A binder for this site on an endonuclease domain-containing protein faces a problem of mixed chemistry. The largely helical surface sets aliphatic, aromatic and sulfur-containing side chains beside acidic ones, so a partner must cover nonpolar patches without stranding charges away from water.

The target sequence is: MPAHAVDDIDVALRCAWWCLPRDELVMVCDSLMHQELATREEIRTALCGLRGVADFMERCDTAESGTESLVRLRLRRRGIELKPQVDIGGVGRVDFLVGERLVIEVDSKAHHTGEENYRKDREWDLKLVALGYVVVRLTYGQVMFHWHEAEPHLLAILRRGDQWWGSRKGARTGLDK

The starting minibinder, 69 residues long, is: SEEERKFLLKEAKETLKEIEEEAKKHGVKPSMGFFLLHFLHKISGTPFSKSQKVKEFMAAVLIGRAESQ

The predicted pose of the binder on its target:
């Protein structure tokens, strides 16, 4: 007999449906998928028959780390739409794009050690800035432990409208108006 | 394996300590989801990160939370 079609994680997910806030369950599920501990289909099957599962599964993203999920959920709770895993020509795939030009990158502290990784991140950011993007790079600690310090700065950027290509020009060039 | 169990137990204890310290600093109760997220992060990239023991640990934590409800 296999280890069961319904193993411990299947039972655990159904229990979590009733005892964890939905946002936390999304974070856990995204982490499970990201680390290849469970597939999207396994999660959907474990939760099969519960009311609201389809909407819940739409909130989950297999391409995101748990910290990326946390950033996404926090900003969406504030009514901010963002697009995950966006390909930007000439650079590569960024973690999030907000509006047209605000790129948010979320570092994983566990995988980014040493000077070479810092250099690659700085080169990556320079390419984005050279193309006219506004770039915000969040550390693991900022996301996990110091969000209250980081969030006001993100909101200030959004409040100015810097996520849109024309906003800074219009605000500064009264001559065009 | 015993090495794996010791590693996971050690990382779980450190995770709990870190989460409790941050929760106390901000005057909030630690979140189970936040604990699991941080635990998975701490073990990511290690040889044990995808093991059956990790799945068993997470299941035990989640089932225990449901039983306390």
């Amino acid at each position: 007999m296999p280890a069961h079609a319904v193993d411990d994680i299947d039972v655990a997910l159904r229990c979590a449906w009733w005892c964890l806030p939905r946002d936390e369950l999304v974070m856990v599920c995204d982490s499970l998928m990201h680390q290849e501990l469970a597939t999207r289909e396994e999660i959907r099957t474990a939760l099969c028959g519960l009311r609201g599962v389809a909407d819940f599964m739409e909130r989950c993203d297999t391409a995101e780390s748990g910290t990326e999920s946390l950033v996404r959920l926090r900003l969406r709770r504030r009514g901010i739409e963002l697009k995950p895993q966006v390909d930007i020509g000439g650079v590569g795939r960024v973690d999030f794009l907000v509006g047209e030009r605000l790129v948010i990158e979320v570092d994983s502290k566990a995988h980014h050690t040493g000077e070479e990784n810092y250099r690659k991140d700085r080169e990556w950011d320079l390419k984005l800035v050279a193309l006219g993007y506004v770039v915000v790079r969040l550390t693991y600690g900022q996301v996990m432990f110091h969000w209250h310090e980081a969030e006001p700065h993100l909101l200030a950027i959004l409040r100015r409208g810097d996520q849109w290509w024309g906003s800074r020009k219009g605000a500064r060039t009264g001559l065009d108006k | 394996s015993e090495e794996e169990r010791k590693f996971l137990l050690k990382e779980a204890k450190e995770t709990l300590k870190e989460i409790e310290e941050e929760a106390k600093k901000h005057g909030v109760k630690p979140s189970m989801g936040f604990f699991l997220l941080h635990f998975l992060h701490k073990i990511s990239g290690t040889p044990f990160s995808k093991s059956q023991k990790v799945k068993e640990f997470m299941a035990a934590v989640l089932i225990g939370r449901a039983e306390s409800q």

None of these binders has been made or assayed, and both structures and outcomes are computed.

In the starting model, binder helix 2 runs across the target's V28, L70, Y140 and M144, helix 3 lies along the target's N-terminal region and reaches its L37, and helix 1 meets target F145. Each step applies one or more swaps to the working design, the best binder so far.

The first step is F7R/K50R. Binder F7, in helix 1, has no lasting contact with the target, while K50, in helix 3, forms a salt bridge with target E36. On assessment, the variant is predicted to underperform the starting design by a wide margin. It cannot be placed reliably on the target, so the effect of losing an aromatic ring cannot be separated from that of reshaping a cation. Neither swap is kept.

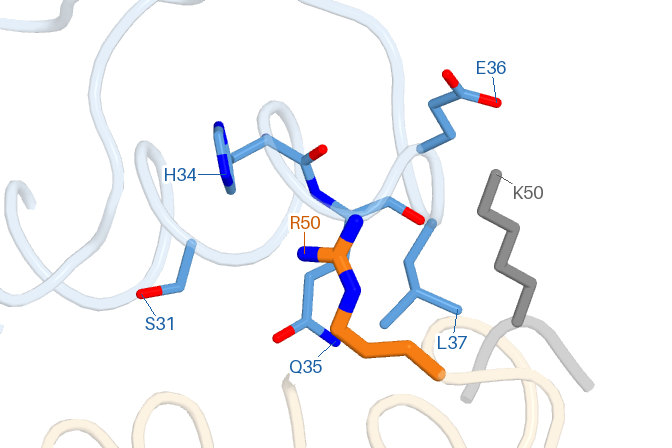
K50R overlaid on the earlier pose near target E36 and L37, with the old side chain gray, the new one orange and target residues blue. These views use one predicted model apiece and draw its polar contacts as dashes; only those that persist from model to model count as bonds in the text.

P30F replaces a proline in the loop before binder helix 2 that makes no persistent target contact. The model rates this binder as likely tighter, and it becomes the working design. F30 finds no steady partner either, so the contacts do not explain the gain; releasing proline's backbone constraint may help the loop settle.

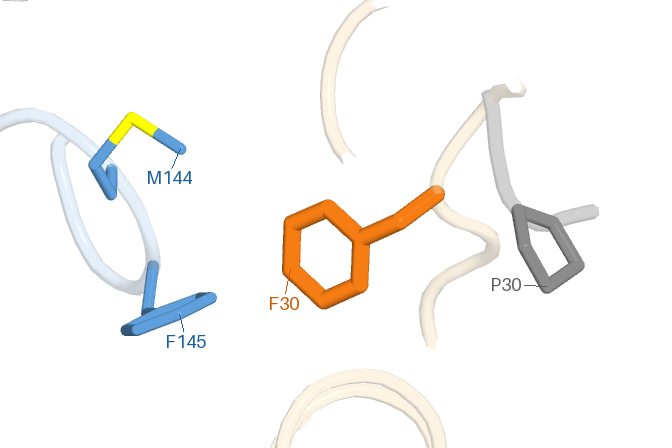
P30F beside target M144 and F145.

In L40H/A59K, the helix 2 leucine only grazes target S31, Q35 and L37, and the helix 3 alanine rests on target A12. Once these swaps are made, the predicted interaction is severely undermined, and both are dropped. No dependable binding mode emerges. Lysine may be too long for the alanine's space, or histidine too polar for the leucine's.

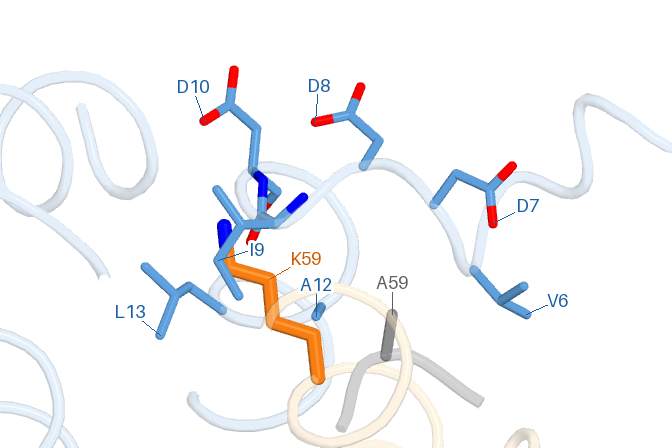
A59K overlaid on the earlier pose near target D8, I9 and A12.

A60P/R65H alters two residues of binder helix 3, of which A60 has no regular target partner and R65 lies against target C19. As modeled, the pair appears to impair binding greatly and is set aside. The new contacts are uncertain. Proline lacks the amide hydrogen that sustains a helix, making it a plausible cause, although the shorter reach of H65 could also matter.

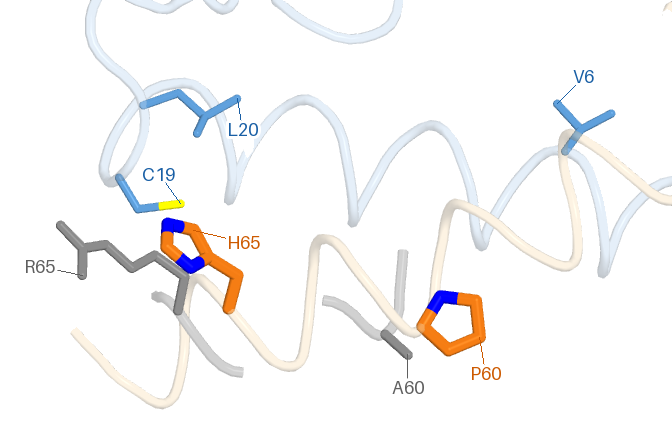
R65H and A60P with target V6, C19 and L20.

F34M/M58K changes a helix 2 phenylalanine that contacts target M27, L70 and M144, and a helix 3 methionine that contacts target L32. The variant is predicted to outperform the working design by a wide margin, and both swaps are carried forward. M34 retains target L70 and M144, while K58 lies along target D8, V11 and A12 and forms a salt bridge with D8.

The binder also shifts as a whole. Its M32 gains target C19, its K50 meets target L37 and trades the salt bridge with E36 for one with E42, and its L62 leaves target A12 and A16. Lysine plausibly suits position 58 because its methylenes cover nonpolar surface while its amine reaches an acid, but the flexible M34 may share the credit.

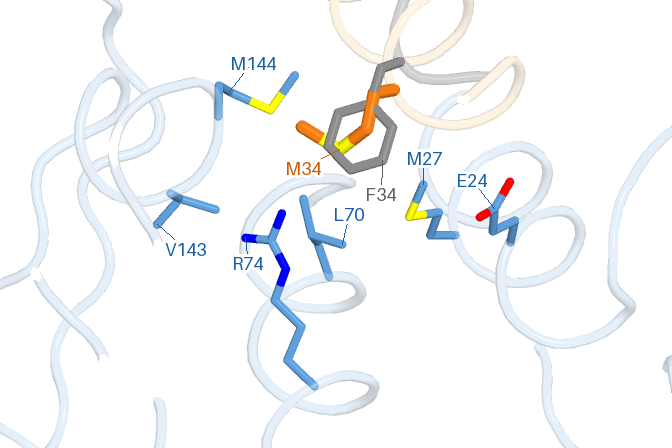
F34M among target M27, L70 and M144.

L36V/H38Y acts on binder helix 2, where L36 sits against target L20 and V28, and H38 hydrogen-bonds to target Y140 while touching M144 and F145. The computed binder is likely far looser than the working design, which stays. With no trustworthy placement, one can only infer that valine is too short and a poorer helix former, or that tyrosine cannot reproduce histidine's hydrogen-bond geometry.

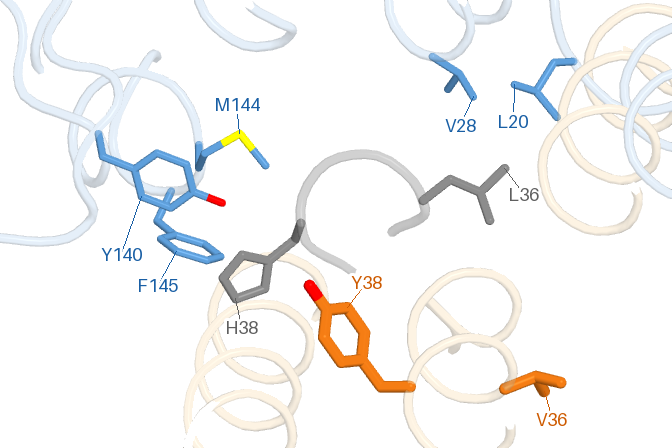
H38Y and L36V overlaid on the earlier pose near target L20, V28, Y140 and F145.

L37Y/I43Y follows in the same helix. Binder L37 nestles among target M27, G66, L70 and M144, whereas I43 just brushes target Q35. With both tyrosines in place, the predicted interaction is weakened, and neither is retained. Y37 contacts target M27, S31, S65 and G66 and hydrogen-bonds to the G66 backbone, but gives up L70 and M144; Y43 remains peripheral. Binder M34 also loses target L70, binder H41 loses its bond to the target S108 backbone, and binder H26 replaces I19 against target F145. The new hydrogen bond seems not to repay the disturbed nonpolar packing.

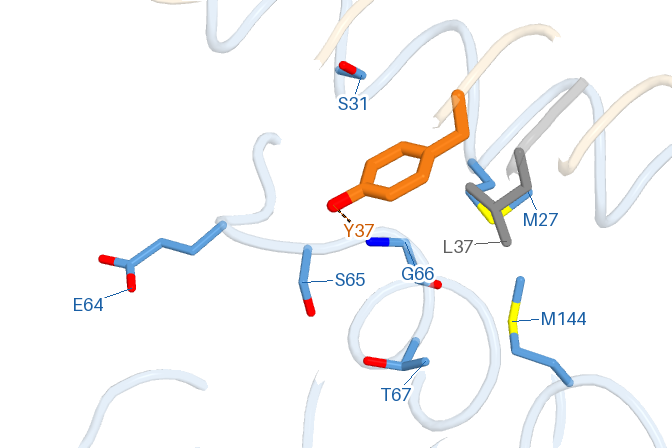
L37Y among target M27, S31, G66 and M144.

In E22Y/V61T, the helix 1 glutamate leans on target F145 and the helix 3 valine covers target C15 and A16. Modeling suggests that the pair badly impairs binding, so the working design stands. The complex is too uncertain to read. Threonine may bring a hydroxyl onto a surface better suited to a methyl group, or tyrosine may crowd target F145.

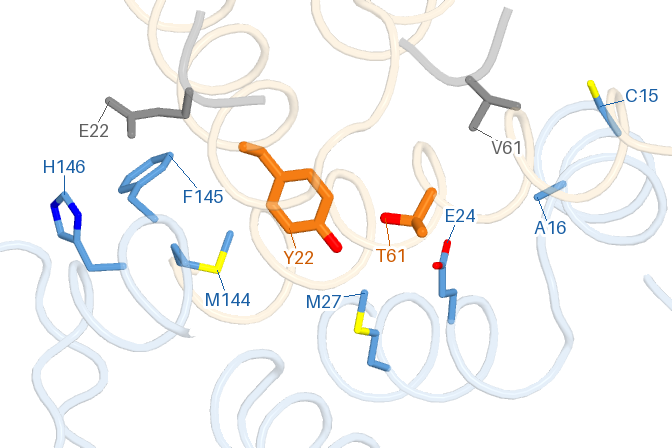
V61T and E22Y overlaid on the earlier pose near target C15, A16 and F145.

H38D changes only the binder histidine that bonds to target Y140 and lies against M144 and F145. This variant is predicted to fall far short of the working design and is discarded. No reliable arrangement is found. Aspartate probably offers too little surface and an unwelcome charge; together with the earlier tyrosine variant, this suggests a need for a compact, hydrogen-bonding ring.

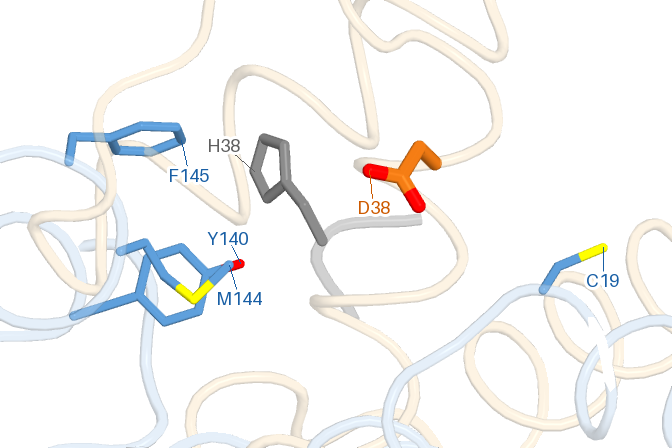
H38D overlaid on the earlier pose near target Y140, M144 and F145.

G33K/H41R concerns two other hydrogen bonds from helix 2. The binder's G33 backbone bonds to target E24, and its H41 bonds to the target S108 backbone while touching K109, A110 and Y140. The prediction is a much looser binder, which is not adopted. Its position is unresolved, but a side chain at 33 could obstruct the close approach to target E24, and arginine at 41 would bring a positive charge near target K109.

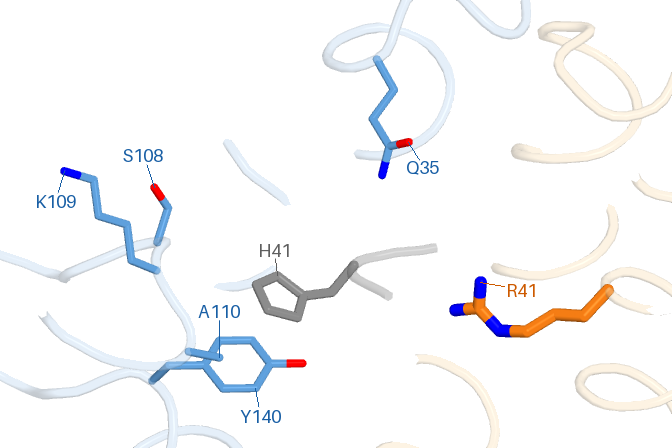
H41R overlaid on the earlier pose near target S108, K109 and Y140.

K50R now comes alone, at a binder lysine that rests on target L37 and pairs with E42. Once this swap is made, the modeled interaction is sharply undermined, so lysine stays. The variant has no well-defined placement despite its unchanged charge. The broad guanidinium group may fit less well than the small amine, which could also account for the first step, although the pose has since shifted.

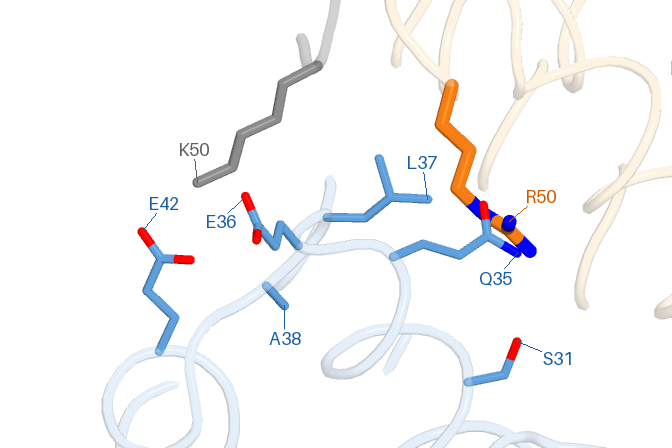
K50R overlaid on the earlier pose near target L37 and E42.

L36Y/K50R combines that swap, at the lysine facing target L37 and E42, with a change to the binder leucine on target L20 and V28. In the model, the combination appears to impair binding heavily, and it is rejected. No new contacts can be trusted. Since K50R alone is comparably damaging, the result shows only that tyrosine does not rescue it.

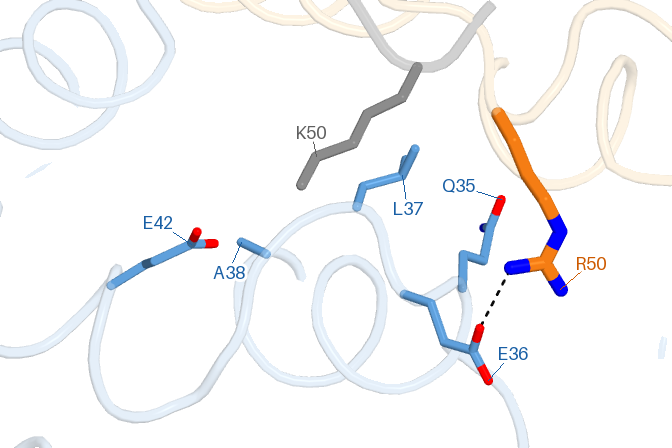
K50R with target E36, L37 and E42.

K55A/R65W removes two positive charges from binder helix 3, where K55 skims target D8 and R65 lies over target C15 and C19. The variant is predicted to perform like the working design, which is retained. A55 still skims target D8, and W65 keeps C19. Unless the swaps offset each other, neither charge seems essential here, and a large ring may substitute for arginine's long chain.

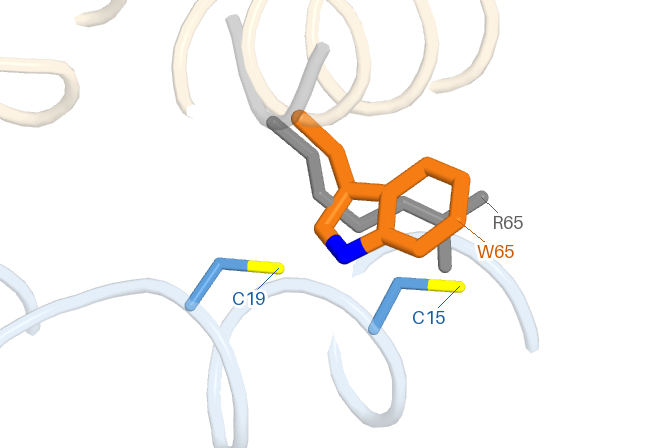
R65W beside target C15 and C19.

S31H/L37Y changes a binder loop serine in light contact with target E24, along with the leucine seated among target M27, G66, L70 and M144. The computed binder is likely much looser and is not carried forward. It has no credible docking geometry. The loss exceeds that of L37Y/I43Y, hinting that histidine adds crowding near target E24, though S31H is not examined alone.

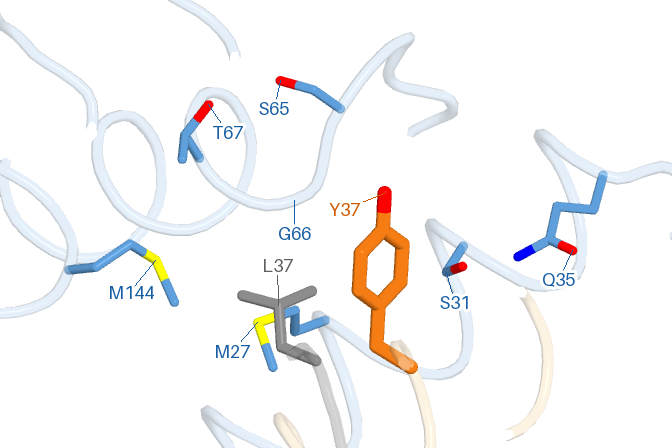
L37Y with target M27, S31, G66 and M144.

F35I/S51E alters positions in binder helices 2 and 3, neither in sustained contact with the target. Once both swaps are made, the predicted interaction is strengthened, and the variant becomes the working design. I35 still lacks a steady partner, and E51 only brushes target A5. Elsewhere, binder H26 and V28 gain target F145, and binder F30 gains target M144. In exchange, binder I19, M34 and H41 lose their respective links to target F145, L70 and S108. The benefit is probably indirect, perhaps a repacking that brings the loop closer, and belongs to neither swap individually on this evidence.

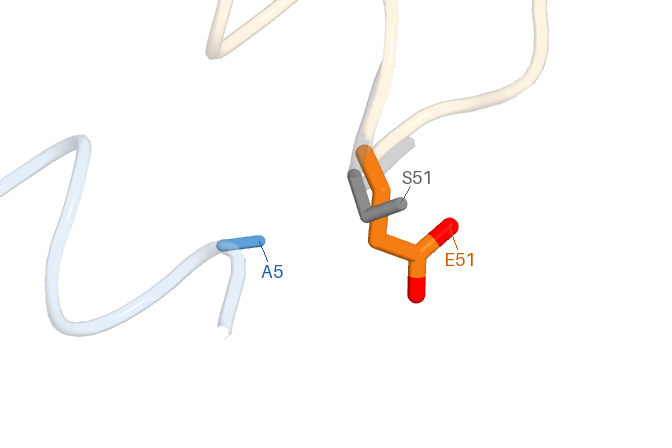
S51E beside target A5.

R65A truncates the helix 3 arginine lying over target C15 and C19. As modeled, it appears to impair binding greatly, and arginine is kept. A65 touches only target C19, while binder H38 loses target M144 and binder K55 loses a salt bridge it has by now formed with target D8. Because the tolerated tryptophan also lacks the C15 contact, the likelier explanation is that bulk here helps seat the binder.

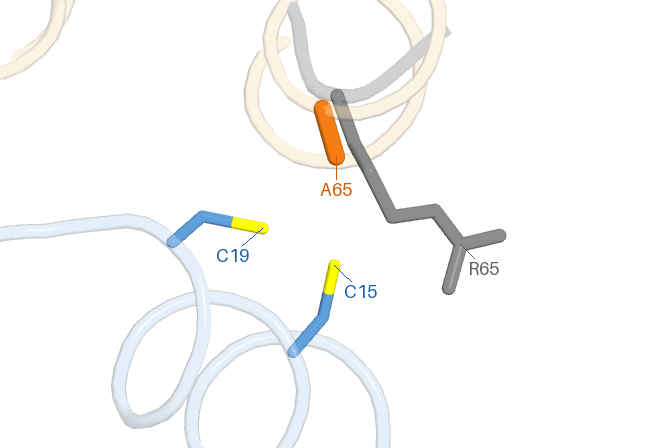
R65A beside target C15 and C19.

The best design overall carries P30F/F34M/F35I/S51E/M58K, has a confidently modeled interface, and is predicted to bind far better than the start.

Its sequence is: SEEERKFLLKEAKETLKEIEEEAKKHGVKFSMGMILLHFLHKISGTPFSKEQKVKEFKAAVLIGRAESQ

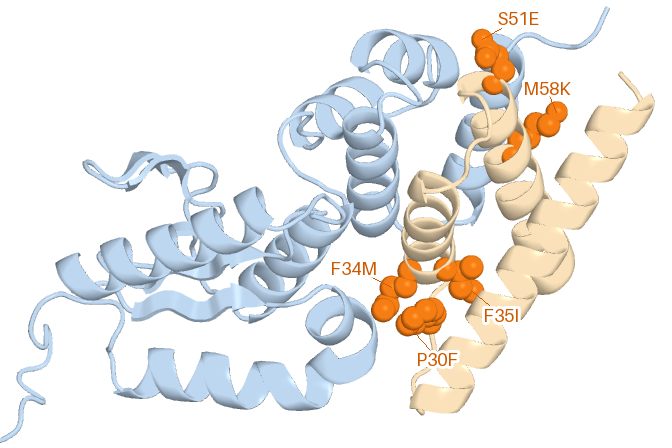
The final complex, with the target pale blue, the binder pale orange and side chains that differ from the start as orange spheres.

The predictions favor a binder whose helix 2 combines close nonpolar packing with precise hydrogen bonds: leucine at 37 among target M27, L70 and M144, histidine at 38 for target Y140, and glycine at 33 for the approach to target E24. Binder M32 and L36 cover target L20, and binder H41 adjoins target Y140. Helix 1 and the following loop, including F30, cover target M144 and F145, with I35 and E51 favored as a pair. Along helix 3, the models favor lysine at 58 for target D8, introduced together with methionine at 34, as well as lysine at 50, nonpolar residues at 54, 57 and 61, and a large side chain at 65 over target C19.

They disfavor aspartate at 38, arginine at 50 and alanine at 65, each examined alone. Less certainly, because the evidence comes from paired swaps, they argue against tyrosine at 37, proline within helix 3, and longer or more polar side chains at 33, 59 and 61, where small residues lie close to the target.